# Nanobody variants against RadB

The target is the archaeal DNA repair and recombination protein RadB: MDTRIGTGSDLFDELLAGGYEKDVITTVYGPAGSGKTNLCLMLMAAFSGKKTIVFIDTEGSFSLERLKQITPDYEAVMSKSIFFKPTNFEEQKEIFSKLKEVVEENIGLVILDSVAMLYRLEMGKSKDVYNVNKELGIQLSYLSEIARKKNIPVVVTNQVYSDFDNKDKVRMVGGDLLKYSSKCLIELQKVNGARTAILKKHRSLPDGKQIFFKIINEGIKKVEEKN

The starting nanobody, numbered sequentially like the target, is: ELQLVESGGGLVQAGGSLTVSCAASGSIFSDFNVGWSRQAPGKERELVADIGKRGNTYYADTVKGRFTISRDNAKNTLYLQMNSLKPEDTAMYYCAASYEGGGDLGGYLYWGQGTQVTVSG

Predicted starting complex, target first:
């Protein structure tokens, strides 16, 4: 049984020794413009199975025009995709109920772009932040369960904020929960007009592997490490 | 699990001072980044001040120069000294902690129940 699914990029496949693992949550995190949504679209385009792609878009970042640039097969991709576009954390919660009831049996891929944006907004509004944290934990637990039970990849993206001890480092929103829940963590960075992806956590690969790339119309392109 | 209990809130006149405290138990306090947030009636929660496990501090612009955050790892206690209090500082004040986070509301995992600070003016 194949334990990984291709990322849509030879370069990211090399970073991950073949692609995203099917039975875990992979979290891709980084600042705006670092390539998170682009990687989601490339994964959608590379997904060759007939099962359903679930795309949860909290960012409003999905663009059919961008998908068309990445693949000529965009109609086939769209025909097997279900989109959810929650606008608040309660709507995000309701999507997980719907996945359990209606969609779960035929899911082949889950993409959540991004997992913690609406959670972060809810933290600002809520008088009961304990329950907001509990609810995010429940959602991550469900994603872990469905990844294992269905043997499917789950890829989530996440925003970052600056580490106040070292401004050259970033931290994920919801970081403790995501670090516990994800078996693969990929950090994206913007460096001197290029992008870097760094493997921060993996069950079998050493952390610290990195690749350098630029975003192009067709996806991404390898670039050389600058001196 | 880390447990956080705030105390020291109360009623104070504008221009006055107040210290709120947060007692931590159930885990090694020195392993955590810790901080204070507040939520006024009808307003969104905002980060007030943080102090990391290495001692670095952050202050929101609205309190910078007036508030001082400190920690005593021997007593497992976080403090917020609030000077030159304004009616706008009236809020429920919450203690928060995380292993890796801090500097943003979404970076904190453990939270206290809060202590009320009311500034009359």
């Amino acid at each position: 049984m194949d334990t990984r699914i291709g990322t849509g990029s030879d370069l990211f496949d090399e970073l991950l020794a073949g692609g995203y693992e099917k039975d875990v949550i992979t979290t891709v995190y980084g600042p705006a413009g670092s390539g998170k949504t682009n990687l989601c679209l490339m994964l959608m385009a590379a997904f060759s199975g007939k099962k359903t792609i679930v795309f949860i878009d909290t960012e409003g970042s999905f663009s059919l025009e961008r998908l068309k640039q990445i693949t000529p097969d965009y109609e086939a991709v769209m025909s097997k995709s279900i989109f959810f576009k929650p606008t608040n954390f309660e709507e995000q919660k309701e999507i997980f109920s719907k996945l359990k009831e209606v969609v779960e049996e035929n899911i082949g891929l889950v993409i959540l772009d991004s997992v913690a944006m609406l959670y972060r907004l809810e933290m600002g509004k809520s008088k009961d932040v304990y329950n907001v944290n509990k609810e995010l934990g429940i959602q991550l637990s469900y994603l872990s369960e469905i990844a294992r039970k269905k043997n499917i990849p789950v890829v989530v993206t996440n925003q970052v904020y600056s580490d106040f001890d070292n401004k050259d480092k970033v931290r994920m929103v919801g970081g403790d929960l995501l670090k516990y829940s994800s078996k693969c963590l990929i950090e994206l960075q913007k460096v001197n007009g290029a992008r870097t992806a760094i493997l921060k956590k993996h069950r079998s690969l050493p952390d610290g592997k990195q690749i350098f790339f630029k975003i192009i119309n067709e996806g991404i392109k390898k670039v050389e490490e600058k001196n | 699990e880390l447990q956080l209990v705030e105390s020291g809130g109360g009623l104070v006149q504008a221009g006055g001072s107040l210290t709120v405290s947060c007692a931590a138990s159930g885990s090694i306090f020195s392993d955590f980044n810790v901080g204070w947030s507040r939520q006024a009636p009808g307003k969104e929660r905002e980060l007030v001040a943080d102090i990391g496990k290495r001692g670095n501090t952050y202050y929101a612009d609205t309190v910078k120069g007036r508030f001082t955050i400190s920690r005593d790892n021997a007593k497992n206690t976080l403090y917020l000294q609030m000077n030159s209090l304004k009616p706008e500082d009236t809020a429920m004040y919450y203690c928060a902690a995380s292993y890796e986070g801090g500097g943003d509301l979404g970076g904190y995992l453990y939270w206290g129940q809060g202590t009320q600070v009311t500034v009359s003016g």

Every structure and every effect described here comes from a computed prediction of the interface, not from a measurement.

## The middle of CDR3

Claim: the L105D variant is predicted to bind better than the starting design, which is the first reference. Agree or disagree?

Result: Disagree; it is predicted to bind far worse. In the reference, binder L105 rests against target R120. Aspartate might seem a natural partner for arginine, but the variant has no reliable bound pose. The position probably needs leucine's nonpolar surface more than it needs a charge.

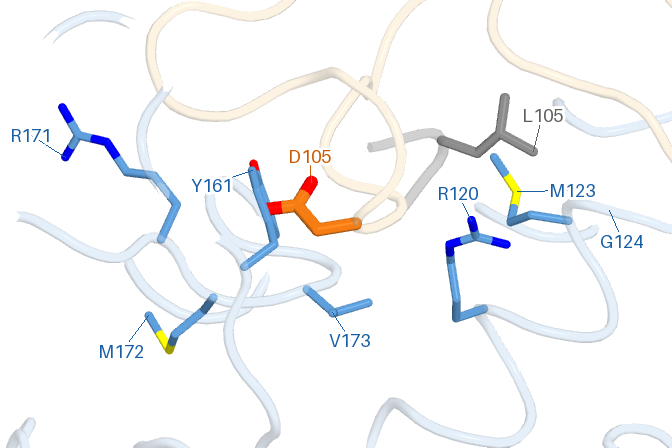
L105D overlaid on the reference pose near target R120, M123 and V173, with the old side chain gray, the new one orange and target residues blue. Throughout, dashed lines are the polar contacts of just the one model drawn; only those that persist from model to model count as bonds in the text.

Does D104L hurt the nanobody's predicted binding?

Result: Yes, it hurts severely. Binder D104 forms a salt bridge with target R120 and lies against both R120 and Y161. Leucine has a similar branched shape but no charge, and the variant cannot be placed on the target with confidence. Loss of the salt bridge is a likely cause.

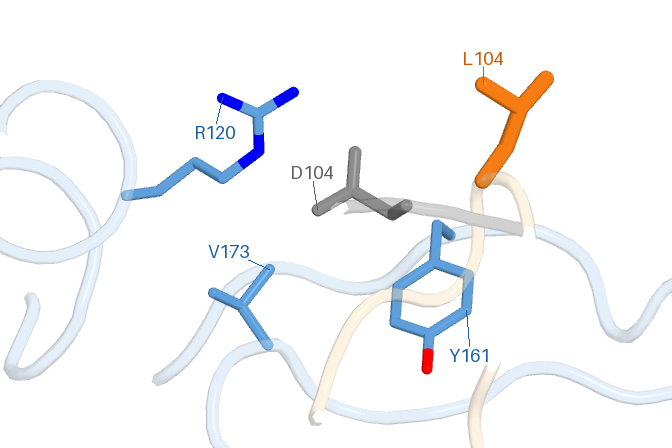
D104L overlaid on the reference pose, with target R120, Y161 and V173.

Is modelled binding to RadB worse or better with G103F?

Result: Far worse. Binder G103 only grazes target Y161 and F164. A phenylalanine could in principle meet those rings, yet no dependable complex emerges. The loop may need glycine's flexibility or lack room for a ring; the contacts do not settle which.

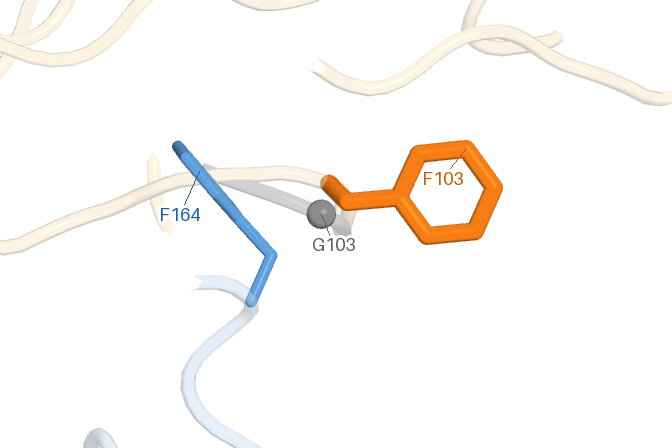
G103F beside target F164.

What is the predicted effect of D104V on binding?

Result: Negative, and strongly so. Valine is compact, but it cannot reproduce aspartate's charge pairing with target R120, and the variant's pose is uncertain. Since valine fails as leucine does, excess size is unlikely to be the main problem.

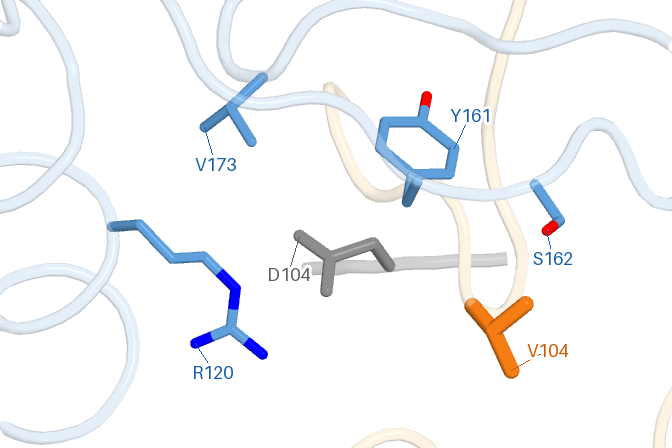
D104V superimposed on the reference pose, with target R120, Y161, S162 and V173.

Claim: the D104F variant is expected to be a better binder than the reference. Agree or disagree?

Result: Disagree; its expected binding is far worse. An aromatic ring can stack on arginine or tyrosine, and target R120 and Y161 are aspartate's partners here. No convincing pose results, however, which suggests that stacking cannot stand in for the salt bridge. The starting design remains the reference.

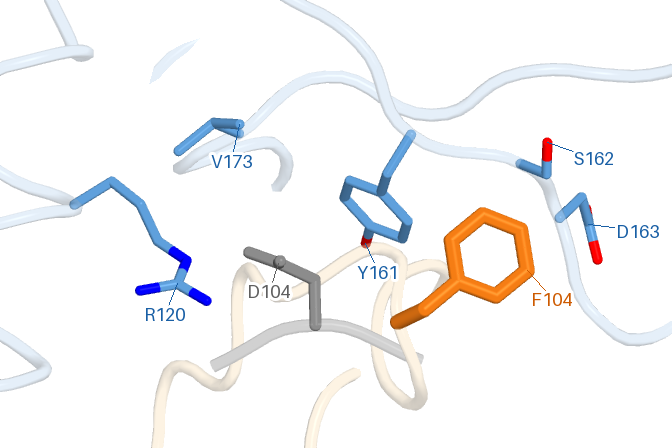
D104F superimposed on the reference pose, near target R120, Y161 and D163.

## CDR2 and the target loop at F164

Does N56H weaken predicted binding?

Result: No, it is essentially unchanged. Binder N56 lies against target D165 and hydrogen-bonds to both its side chain and its backbone. Histidine keeps the packing and the side-chain bond, gives up the backbone bond and adds contact with target F164. The gain and loss appear to cancel, and the reference keeps N56.

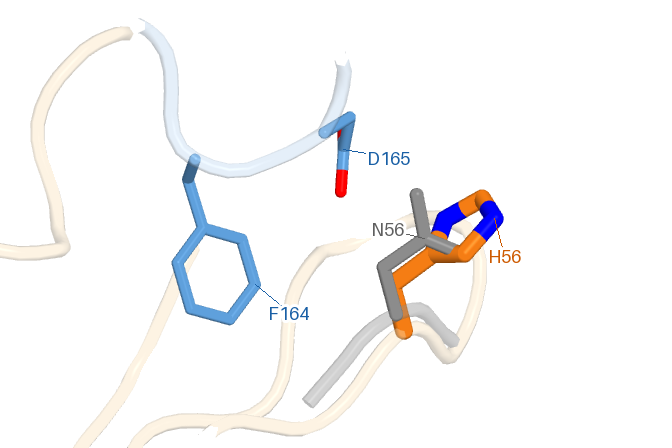
N56H with target F164 and D165.

Is computed binding worse or better with Y58R?

Result: Far better. Binder Y58 has no consistent contact with the target, whereas R58 settles against target F164. Arginine's long chain and flat, positively charged end suit an aromatic ring, so a cation–π interaction is a plausible explanation. Over in CDR3, binder L109 also gains packing against target N133. This variant becomes the reference.

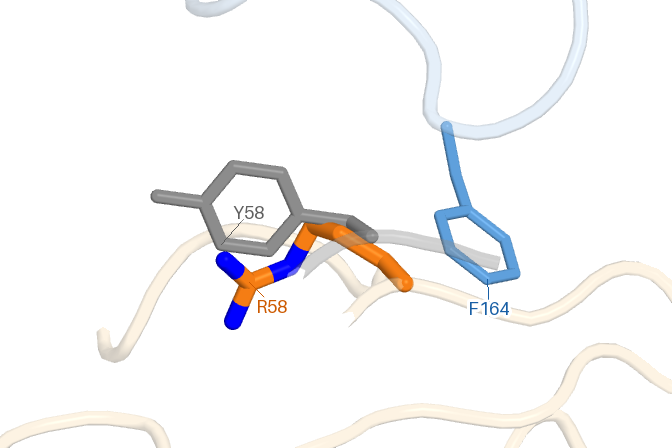
Y58R beside target F164.

## CDR3 and the target helices

With R58 in place, what does D104I do to predicted binding?

Result: Negative, by a wide margin. Isoleucine removes the carboxylate that pairs with target R120, and the nanobody no longer has a well-defined placement. The added CDR2 contact apparently cannot make up for that loss.

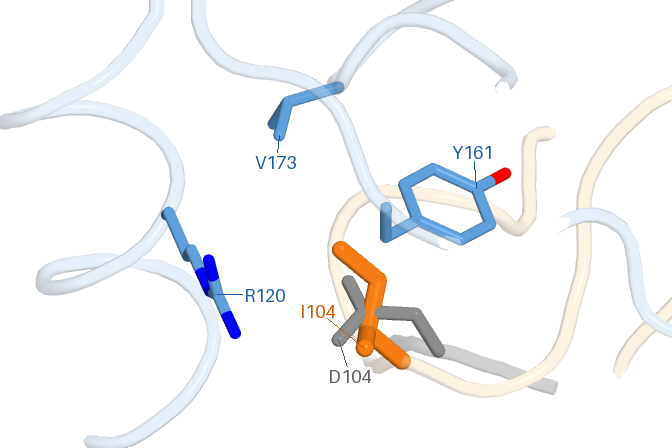
D104I with target R120, Y161 and V173.

Claim: the Y108S variant is modelled to bind more tightly than the reference. Agree or disagree?

Result: Disagree; its modelled binding is far weaker. Binder Y108 only brushes target Y119, M123 and N133, yet serine leaves the complex without a trustworthy pose. Such light contacts do not explain so large an effect. One possibility is that the ring helps hold CDR3 in shape.

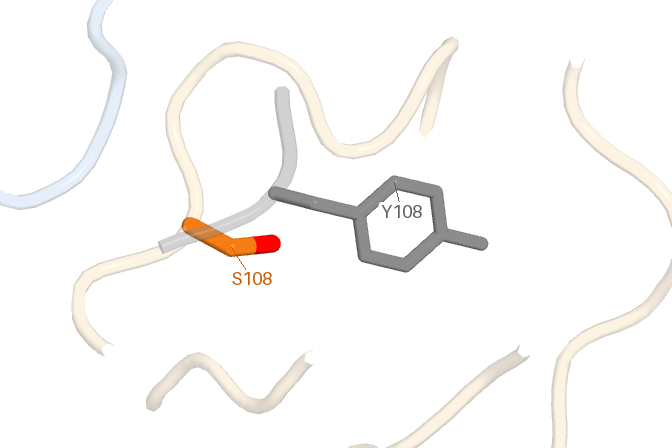
Y108S, with no target residue near enough to be drawn.

Does Y108I hurt expected binding?

Result: Yes, greatly. Isoleucine offers more nonpolar bulk than serine, but tyrosine's light contacts again give way to an uncertain pose. Neither a small hydroxyl-bearing side chain nor a branched hydrophobic one suffices, which points to a need for tyrosine's size or aromatic shape.

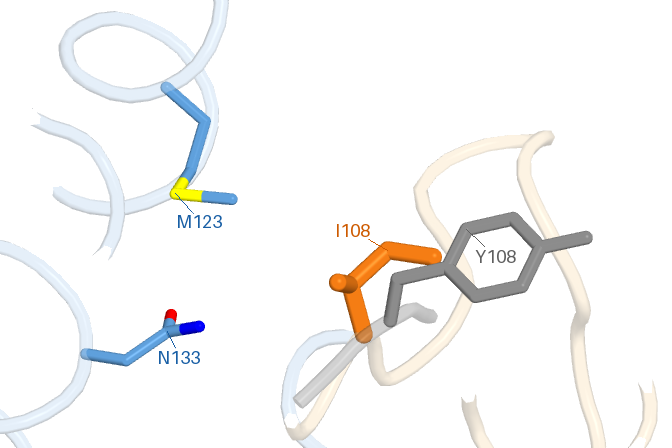
Y108I overlaid on the reference pose, with target M123 and N133.

Is binding predicted to be worse or better with D104Y?

Result: Far worse. Tyrosine can form hydrogen bonds, but it is neutral and much larger than aspartate, and the variant finds no reliable placement. Leucine, valine, phenylalanine, isoleucine and tyrosine all fail at this position. The simplest inference is that target R120 needs a negatively charged partner here.

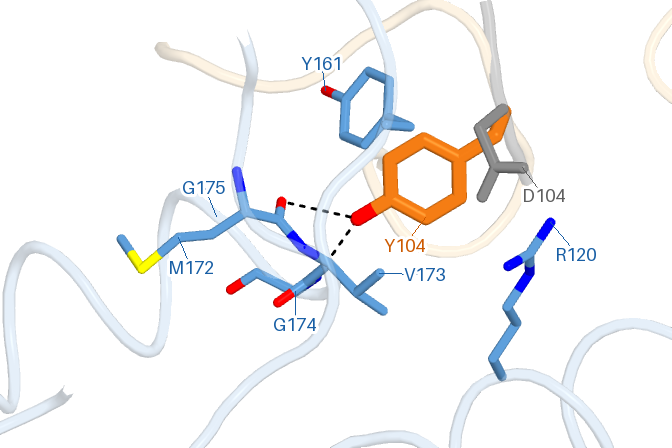
D104Y among target R120, Y161, V173 and G174.

## CDR2 near target D165

What is the computed effect of G52S on binding?

Result: Positive. Binder G52 scarcely reaches target F164. Serine lies against that ring and also hydrogen-bonds to target D165, so it seems to fill a small gap while giving the aspartate another partner. G52S joins Y58R in the reference.

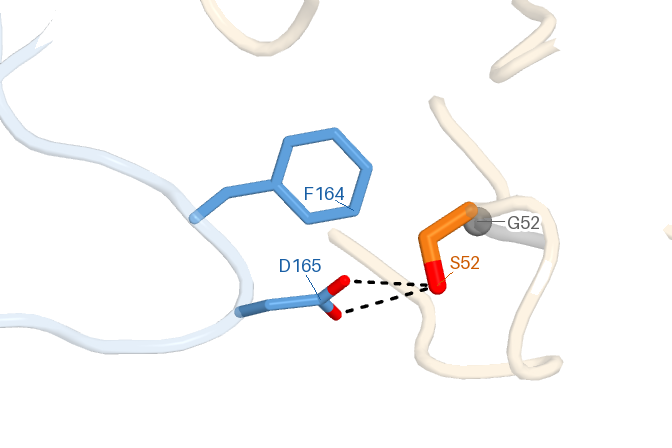
G52S with target F164 and D165.

## The start of CDR3 and target D176

Claim: the Y99R variant is a better predicted binder than the reference. Agree or disagree?

Result: Agree, it is predicted to bind better. Binder Y99 rests on target D176 and hydrogen-bonds to it through the binder's backbone; R99 keeps only that bond. The gains are next door, where binder S98 now hydrogen-bonds to D176 and binder E100 presses against target G175 and D176, although E100 loses its salt bridge with target R171.

R99 forms no salt bridge of its own, so the benefit may come from the loop resettling, perhaps helped by positive charge near D176. Y99R is carried into the reference.

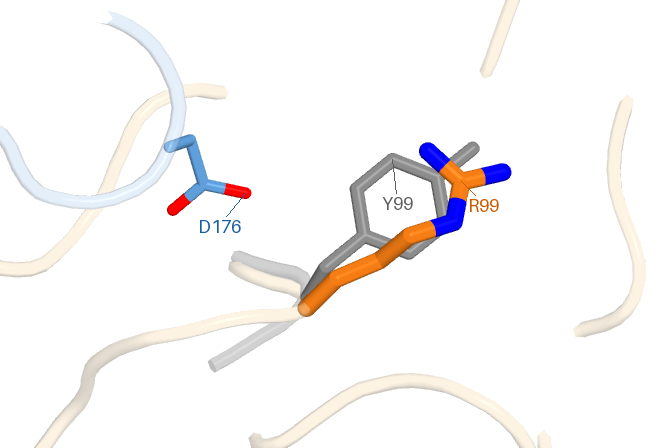
Y99R beside target D176.

Does S98N harm modelled binding?

Result: Yes, it does. Binder S98 hydrogen-bonds to target D176, while N98 hardly meets it. Binder R99 also loses its backbone bond to D176, E100 its packing against target G175, and N56 its packing against target D165. The salt bridge between binder E100 and target R171 returns but does not compensate. The larger amide probably disturbs a close fit, and the reference keeps S98.

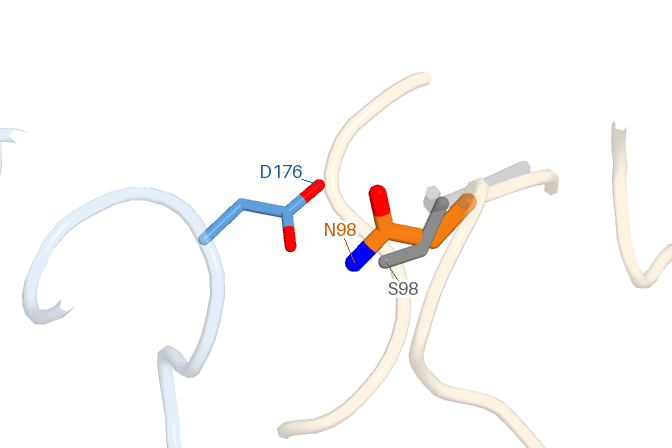
S98N beside target D176.

## The whole interface

The best design overall is G52S+Y58R+Y99R, with a confidently modelled interface and far better predicted binding than the start: ELQLVESGGGLVQAGGSLTVSCAASGSIFSDFNVGWSRQAPGKERELVADISKRGNTRYADTVKGRFTISRDNAKNTLYLQMNSLKPEDTAMYYCAASREGGGDLGGYLYWGQGTQVTVSG

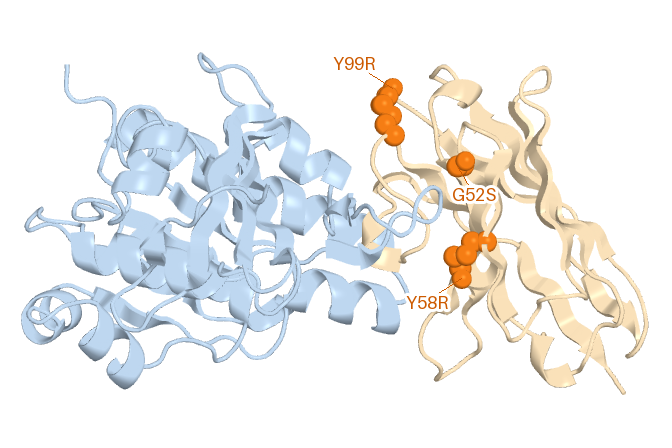
The final complex, with RadB pale blue, the nanobody pale orange and the side chains of G52S+Y58R+Y99R as orange spheres.

The predictions favor a CDR3 that meets target R120 with an acidic D104 and a nonpolar L105. They also favor glycine at binder position 103 and tyrosine at 108, despite their light contacts. Near target D176, the preferred binder residues are a small hydrogen-bonding serine at 98 and arginine at 99, with E100 pairing with target K179.

In CDR2, they favor arginine at 58 against target F164, a small polar serine at 52, and a hydrogen-bond partner for target D165 at 56, where asparagine and histidine do about equally well. Binder framework residues Q39, E44, R45 and W111 contact the target stretch from M123 to V129, though no variant tests them.

The replacements to avoid, on these predictions, are hydrophobic or aromatic residues at binder position 104, aspartate at 105, phenylalanine at 103, serine or isoleucine at 108, and asparagine at 98.